# Designing a minibinder against a class GN sortase

The target is a class GN sortase from Alphaproteobacteria, possibly one domain of it: MSRRRWLTRSAVLASAIGGLWLAGEGAWMAAKAELGQVLLQRAWDGNRDAPWSGADMSPLARLTAPALGVETIVLDSASGEAMAWGPGHVRGTALPGAPGLAAIAGHRDSHLAFLGDLGPGSEVVIERGGETHRFRVTGAEVVDSRTWRFPAERDGRPRLALSTCWPLDAQTPGPLRLIVHAEAIRA

The starting binder is a 66-residue miniprotein: MSARDELWLLIFRLERQRDRDPDAAVEELERFWREHRDELTESQQRYYRRWAKRFRRVRERRRRRR

Predicted complex (target, then binder):
């Protein structure tokens, strides 16, 4: 068998193994994103500060959209690293359910994709600190993230701002953000 | 901007005028449907129908008060 035929057969095998490995990587990355929320849910249920060893974020709240069957764990940080695993609380805003305006940010193609299925009057529920806070969607706006900032409001009726990239169907990054506004439902 | 994003923003805009002029709100929403329905997925069409039904209920309540 010539060296050239042997090298050709080895190259074909190496390419096939590489292709299978890359396909497995794509499936594993999707499974990791889902596993992250499962681990966050377990940490939430167990009242733990970290979802796994070495995590640099903690579960802060459980966010649900009951009519949509959506549930996600909100993290105490909206850093780029944290938002790979779940929506994050925007530092400097009120805690979700507290008096004032709480802002939560997340990716439009994962944990906050469901915003596109909300409309006026939709219910959103926050569980935090053993308490349940119900909110009703009141409006939405598109803002430019380069010039717009969440207000630092810490008084009055609890309010919620859910933020993600705009347009929702776009695949290209841009400066526009969608803000969905909700207000606490009085008991 | 996709038809889906346009529909979403339209729903929020029409909500602000729904009680003031429910006939106009329903007409504008139904015009959007006639012009854009083929650009929507099945899921997005279900979203349209859900919110259109709510706007039509407001119109019907207003018409009963006449």

Binder helices 1 and 3 meet the target's Leu115 to Pro120 stretch, strand residues including Ala140, and a loop carrying Trp166 and Asp169. Residues numbered above 100 are the target's, and the rest are the binder's. All structures and binding effects here are evaluated by computer, with nothing measured.

## Trial 1

Swapping in p.Ile11Val and p.Trp51Tyr is predicted to leave a much stronger binder. Val11, in helix 1, still rests against target Pro120. Tyr51, in helix 3, keeps tryptophan's packing on Gly119 and Pro120 and adds a hydrogen bond to the Pro120 backbone. That bond plausibly helps, though neither replacement is tested alone. This becomes the current lead.

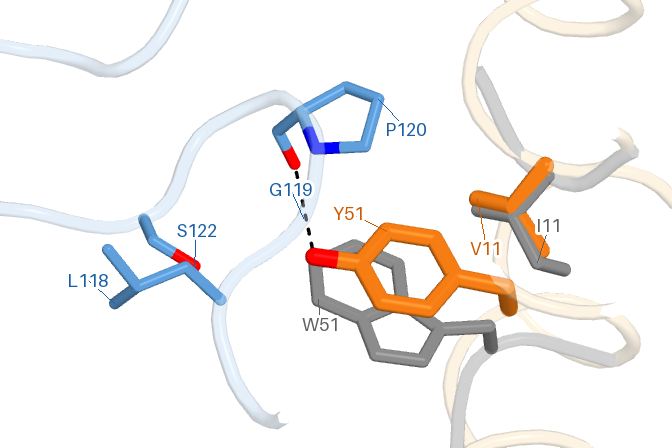
Replacements p.Trp51Tyr and p.Ile11Val near target Gly119 and Pro120, with old side chains gray, new ones orange and target residues blue. Throughout, dashed lines are the polar contacts of just the one model drawn; the discussion ignores those that don't recur across predictions.

## Trial 2

As a variant of the current lead, p.Ser2Asp with p.Leu9Tyr and p.Phe12Val is a far weaker predicted binder. It has no reliable placement, so explanations are inferences. Ser2 hydrogen-bonds to target Asp169, which aspartate could repel. Tyrosine may crowd Leu9's spot against Trp166, and valine probably cannot span Phe12's patch from Gly119 to Ala140.

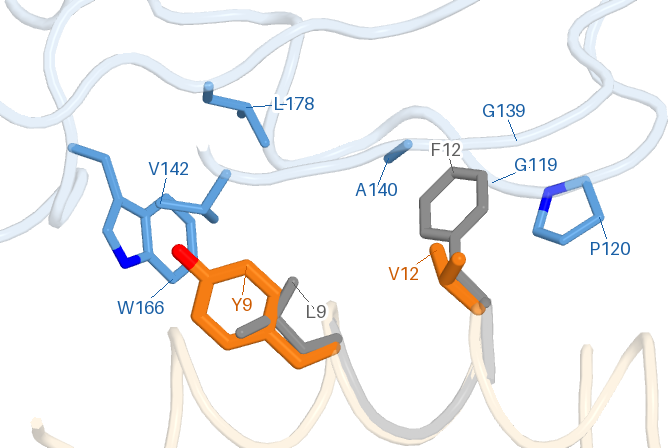
Replacements p.Phe12Val and p.Leu9Tyr overlaid on the earlier pose, near target Pro120, Ala140 and Trp166.

## Trial 3

Adding p.Asp5Ile, p.Trp8Val and p.Glu15Leu should make binding much weaker, and the model cannot settle on a complex. In the current lead, Asp5 hydrogen-bonds to the target's Leu168 backbone, Trp8 reaches Gly116, Trp166 and Leu178, and Glu15 touches Pro120. Isoleucine's side chain cannot hydrogen-bond and valine has little reach, but the blame cannot be divided.

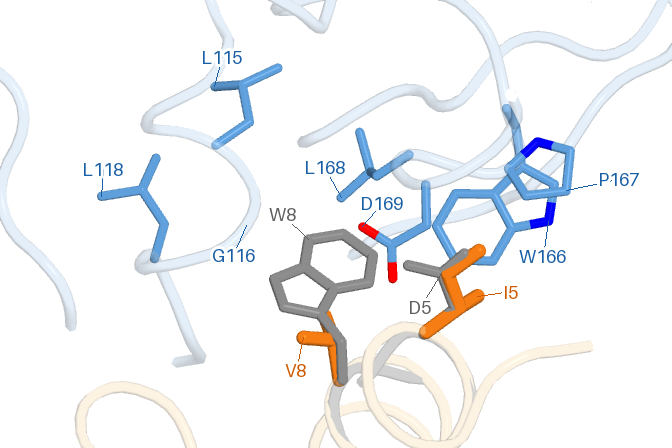
Replacements p.Trp8Val and p.Asp5Ile overlaid on the earlier pose, near target Gly116, Trp166 and Leu168.

## Trial 4

Following p.Trp8Glu, p.Phe12Gln and p.Tyr51Met, the binder is expected to hold the target far less tightly. Its position is uncertain. Polar groups replace the helix 1 rings that cover a largely nonpolar surface, including target Ala140, and methionine lacks Tyr51's hydroxyl for bonding to Pro120. Any of these could hurt.

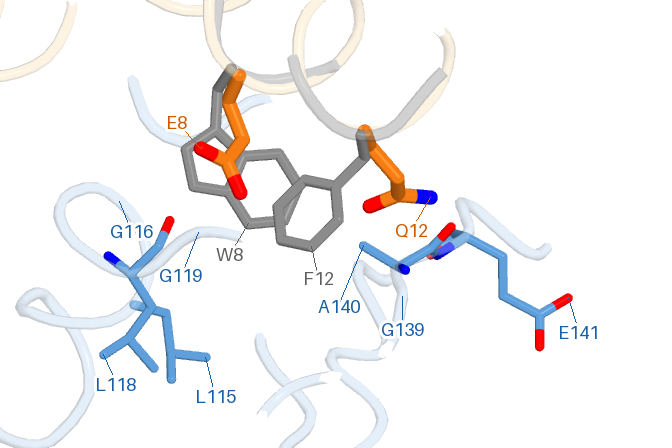
Replacements p.Trp8Glu and p.Phe12Gln overlaid on the earlier pose, near target Gly116, Gly119 and Ala140.

## Trial 5

With p.Arg4Glu, p.Phe12Leu and p.Arg54Met, predicted affinity drops sharply, and no dependable pose emerges. Arg4 only grazes the target, but it lies near Asp117 and Asp169, which may repel glutamate. Leucine lacks Phe12's flat face, and methionine alters Arg54's contact with Pro120 in ways that remain unclear.

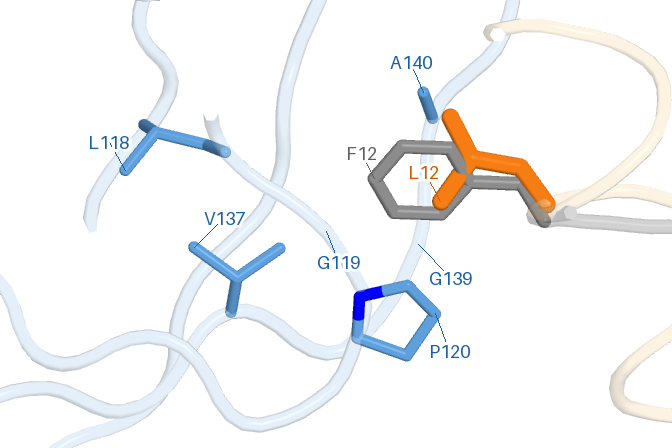
Replacement p.Phe12Leu near target Gly119, Pro120, Val137 and Ala140.

## Trial 6

Against the target, p.Arg4Gln, p.Asp5Phe and p.Tyr47Trp make for a much worse predicted binder, with no trustworthy docking. Glutamine removes a positive charge near the target's aspartates, and phenylalanine cannot supply Asp5's bond to Leu168. Tyr47, in helix 3, lies along Asp117 to Gly119 and bonds to the Leu118 backbone, a fit that bulkier tryptophan may spoil.

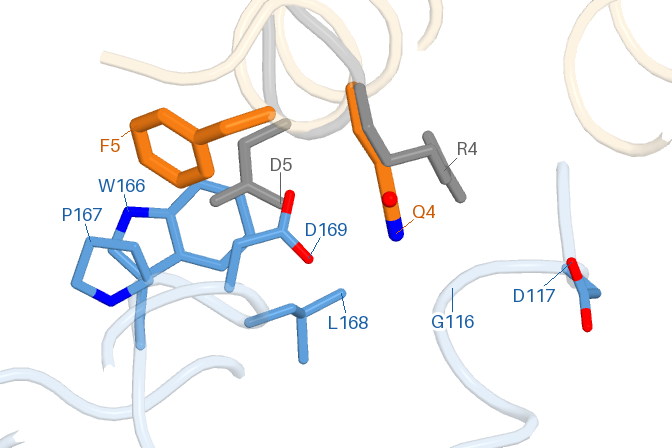
Replacements p.Asp5Phe and p.Arg4Gln overlaid on the earlier pose, near target Asp117, Trp166 and Asp169.

## Trial 7

Swapping in p.Met1Trp, p.Tyr47His and p.Arg54Tyr is expected to leave a far weaker binder. The model cannot place it convincingly. Histidine may be too short for Tyr47's bond to target Leu118, while rigid rings may fit poorly where flexible Met1 meets Trp166 and Arg54 meets Pro120.

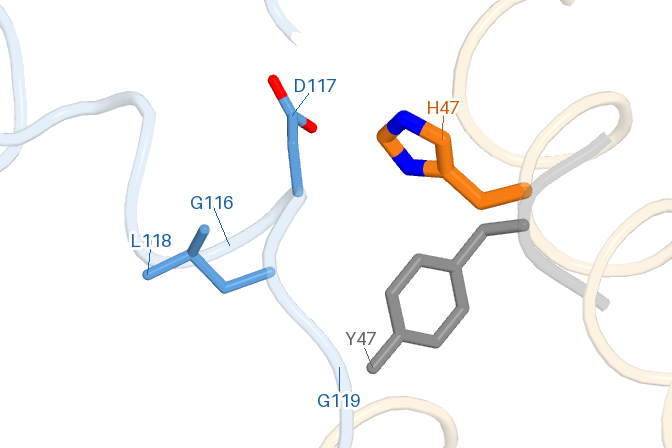
Replacement p.Tyr47His near target Asp117, Leu118 and Gly119.

## Trial 8

As a variant of the current lead, p.Ser2Thr with p.Arg4Lys and p.Tyr47Met is a much weaker binder in the model, again without a clear pose. Threonine keeps a hydroxyl near target Asp169, and lysine keeps the positive charge. Suspicion therefore falls on methionine, which lacks the ring and hydroxyl that Tyr47 presents to Leu118.

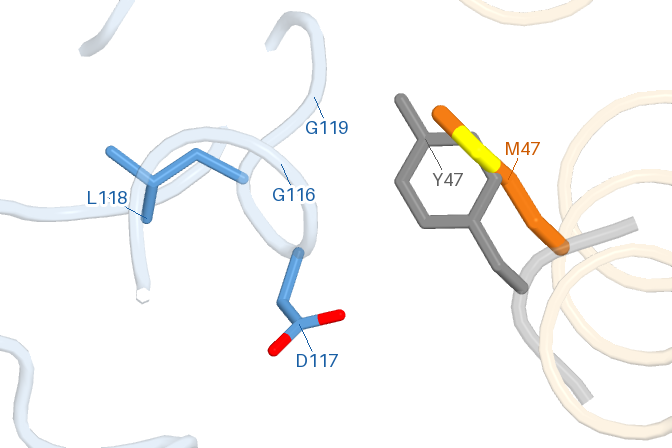
Replacement p.Tyr47Met near target Asp117, Leu118 and Gly119.

## Trial 9

Adding p.Glu15Trp, p.Leu29Phe and p.Ser43Arg should make binding tighter. Ser43, in helix 3, only brushes target Asp117, whereas longer, positive Arg43 forms a salt bridge with it. Trp15 meets Pro120 as glutamate does, but with a ring suited to proline, and Arg54 now bonds to that residue's backbone. Position 29, in helix 2, has no lasting target contact either way. Credit cannot be separated, and all three replacements join the current lead.

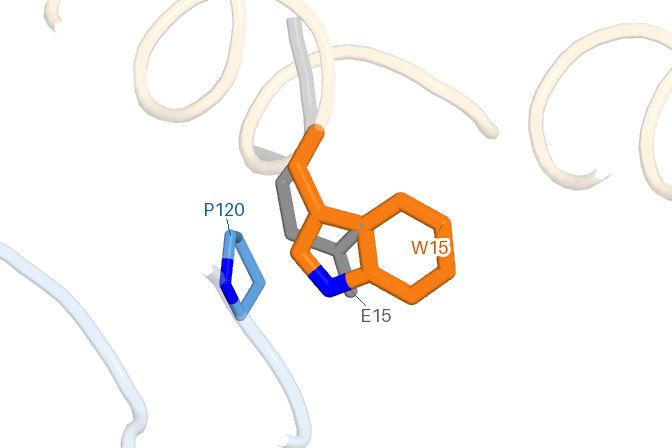
Replacement p.Glu15Trp beside target Pro120.

## Trial 10

Following p.Trp8Ile, p.Phe12Tyr and p.Arg62Ala, the binder is predicted to grip the target more tightly. Ile8 touches only target Gly116, giving up tryptophan's wider packing and its bonds to the Leu115 and Leu118 backbones. Tyr12 covers the same patch as phenylalanine, and position 62 stays off the interface.

Met1 gains contact with Pro167 and Leu9 with Val142, so helix 1 may seat better, but the contacts do not fully explain the gain. Evidently Trp8 is dispensable here. All three replacements carry forward.

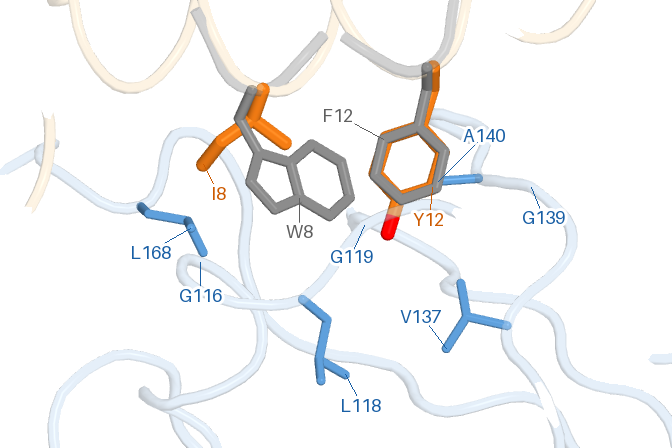
Replacements p.Phe12Tyr and p.Trp8Ile near target Gly116, Gly119 and Ala140.

## Trial 11

With p.Glu35Ala, p.Lys53Ala and p.Arg54Lys, predicted affinity stays about level. Positions 35 and 53 have no stable target contact before or after. Lys54 loses arginine's bond to the target's Pro120 backbone, suggesting that this bond matters little. The current lead stays.

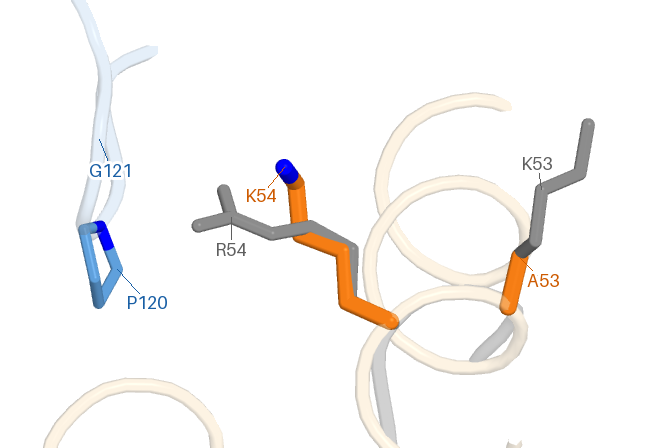
Replacements p.Arg54Lys and p.Lys53Ala, with target Pro120 and Gly121.

## Trial 12

Against the target, p.Arg4Asn, p.Asp5Tyr and p.Leu9Phe make for a far worse predicted binder, whose placement is unresolved. In the current lead, Arg4 forms a salt bridge with target Asp169, which neutral asparagine cannot do. Rings in place of Asp5 and Leu9 may also crowd Trp166.

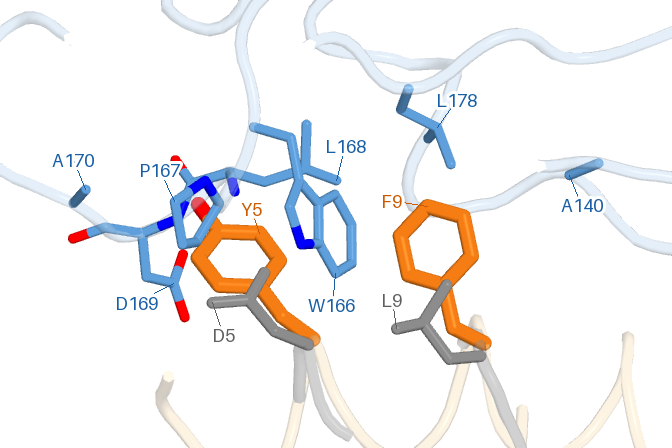
Replacements p.Asp5Tyr and p.Leu9Phe overlaid on the earlier pose, near target Trp166, Leu168 and Asp169.

## Trial 13

Swapping in p.Leu9Thr and p.Tyr12Ser is predicted to leave a much weaker binder. Thr9 keeps target Trp166 but loses Val142. Ser12 gains a bond to the Ala140 backbone yet gives up Gly119, Pro120 and Val137, and Met1 slips off Pro167. The new bond apparently cannot repay so much lost nonpolar packing.

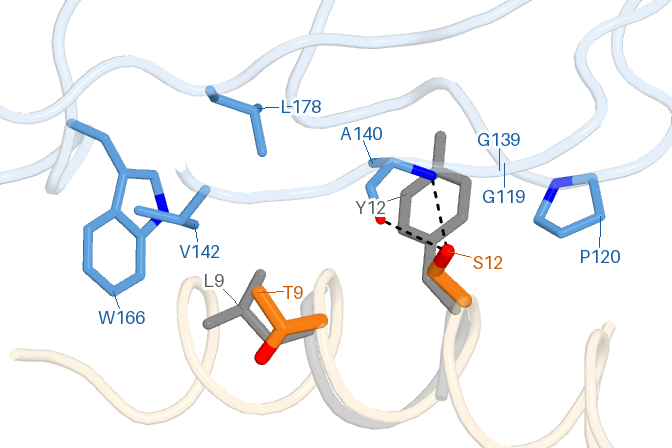
Replacements p.Tyr12Ser and p.Leu9Thr near target Pro120, Ala140, Val142 and Trp166.

## Trial 14

As a variant of the current lead, p.Asp5Ser with p.Glu6Ala and p.Tyr51Phe is a far weaker predicted binder. Ser5 trades aspartate's bond to target Leu168 for one to Asp169, and Arg4 switches its salt bridge from Asp169 to Asp117. Position 6 has no settled contact. Phe51 still packs on Gly119 and Pro120 but, lacking a hydroxyl, loses the bonds to their backbones.

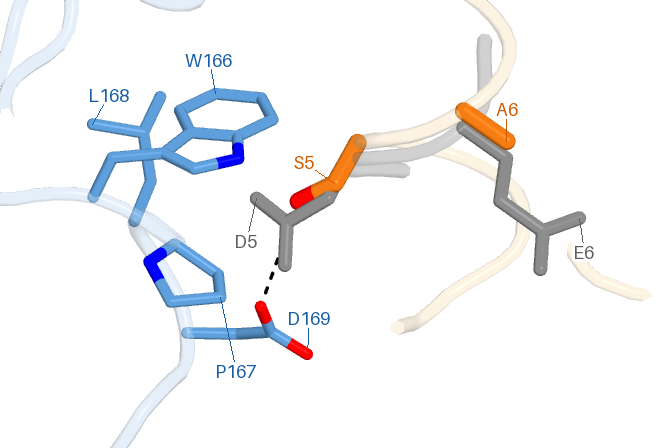
Replacements p.Asp5Ser and p.Glu6Ala, with target Trp166, Leu168 and Asp169.

## Trial 15

Adding p.Asp5Ser and p.Arg50Ala should make little difference to binding. Ser5 again bonds to target Asp169, perhaps relieving charge repulsion, while its Leu168 bond and Arg4's salt bridge disappear. Ala50 loses only a glancing contact with Asp117. Since serine is tolerated here, p.Tyr51Phe becomes the likeliest culprit in trial 14, though p.Glu6Ala is not excluded. The current lead stays.

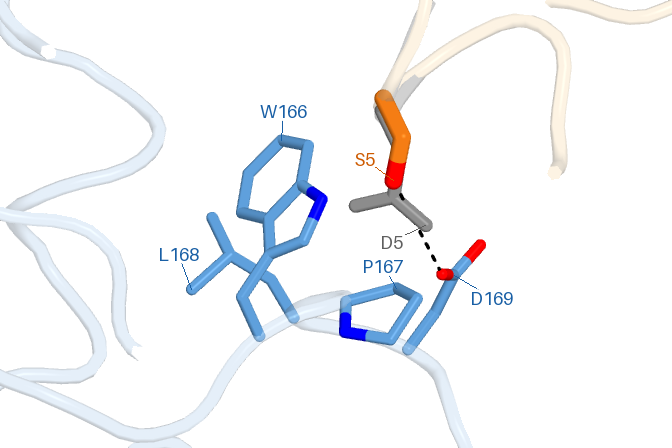
Replacement p.Asp5Ser near target Trp166, Leu168 and Asp169.

## What this target wants

The best design comes from trial 10 and includes the replacements from trials 1 and 9. It has a confidently modelled interface and is predicted to bind far better than the start.

Its sequence is: MSARDELILLVYRLWRQRDRDPDAAVEEFERFWREHRDELTERQQRYYRRYAKRFRRVRERARRRR

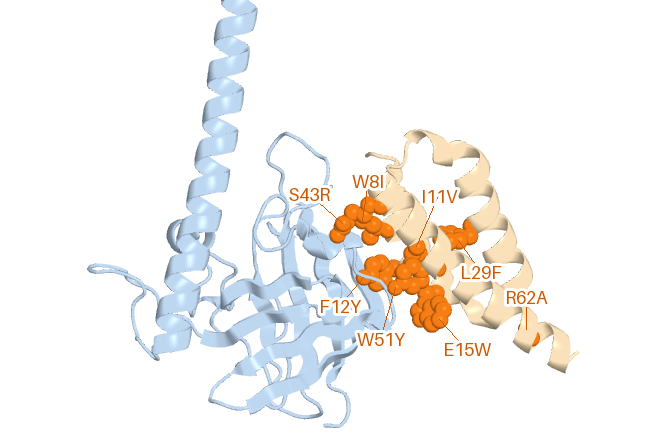
The final complex, with the target pale blue, the binder pale orange and side chains that differ from the start as orange spheres.

The predictions favor aromatic rings around the target's Gly119 and Pro120, where glycine leaves the backbone accessible. Binder position 12 suits phenylalanine or tyrosine. Positions 47 and 51 suit tyrosine, which can both pack and hydrogen-bond to backbone. Trp15 and Val11 complete the cover over Pro120.

Elsewhere they favor leucine at 9 against target Val142 and Trp166, a small polar residue at 5, and arginines at 4 and 43 facing Asp169 and Asp117. Isoleucine suffices at 8, and lysine is tolerated at 54.

They argue against nonaromatic residues at 12, bulky residues at 5, rings at 9, replacing Tyr47, losing Tyr51's hydroxyl, and adding acidic residues near the target's aspartates. Each warning comes from combined replacements, so none is established on its own.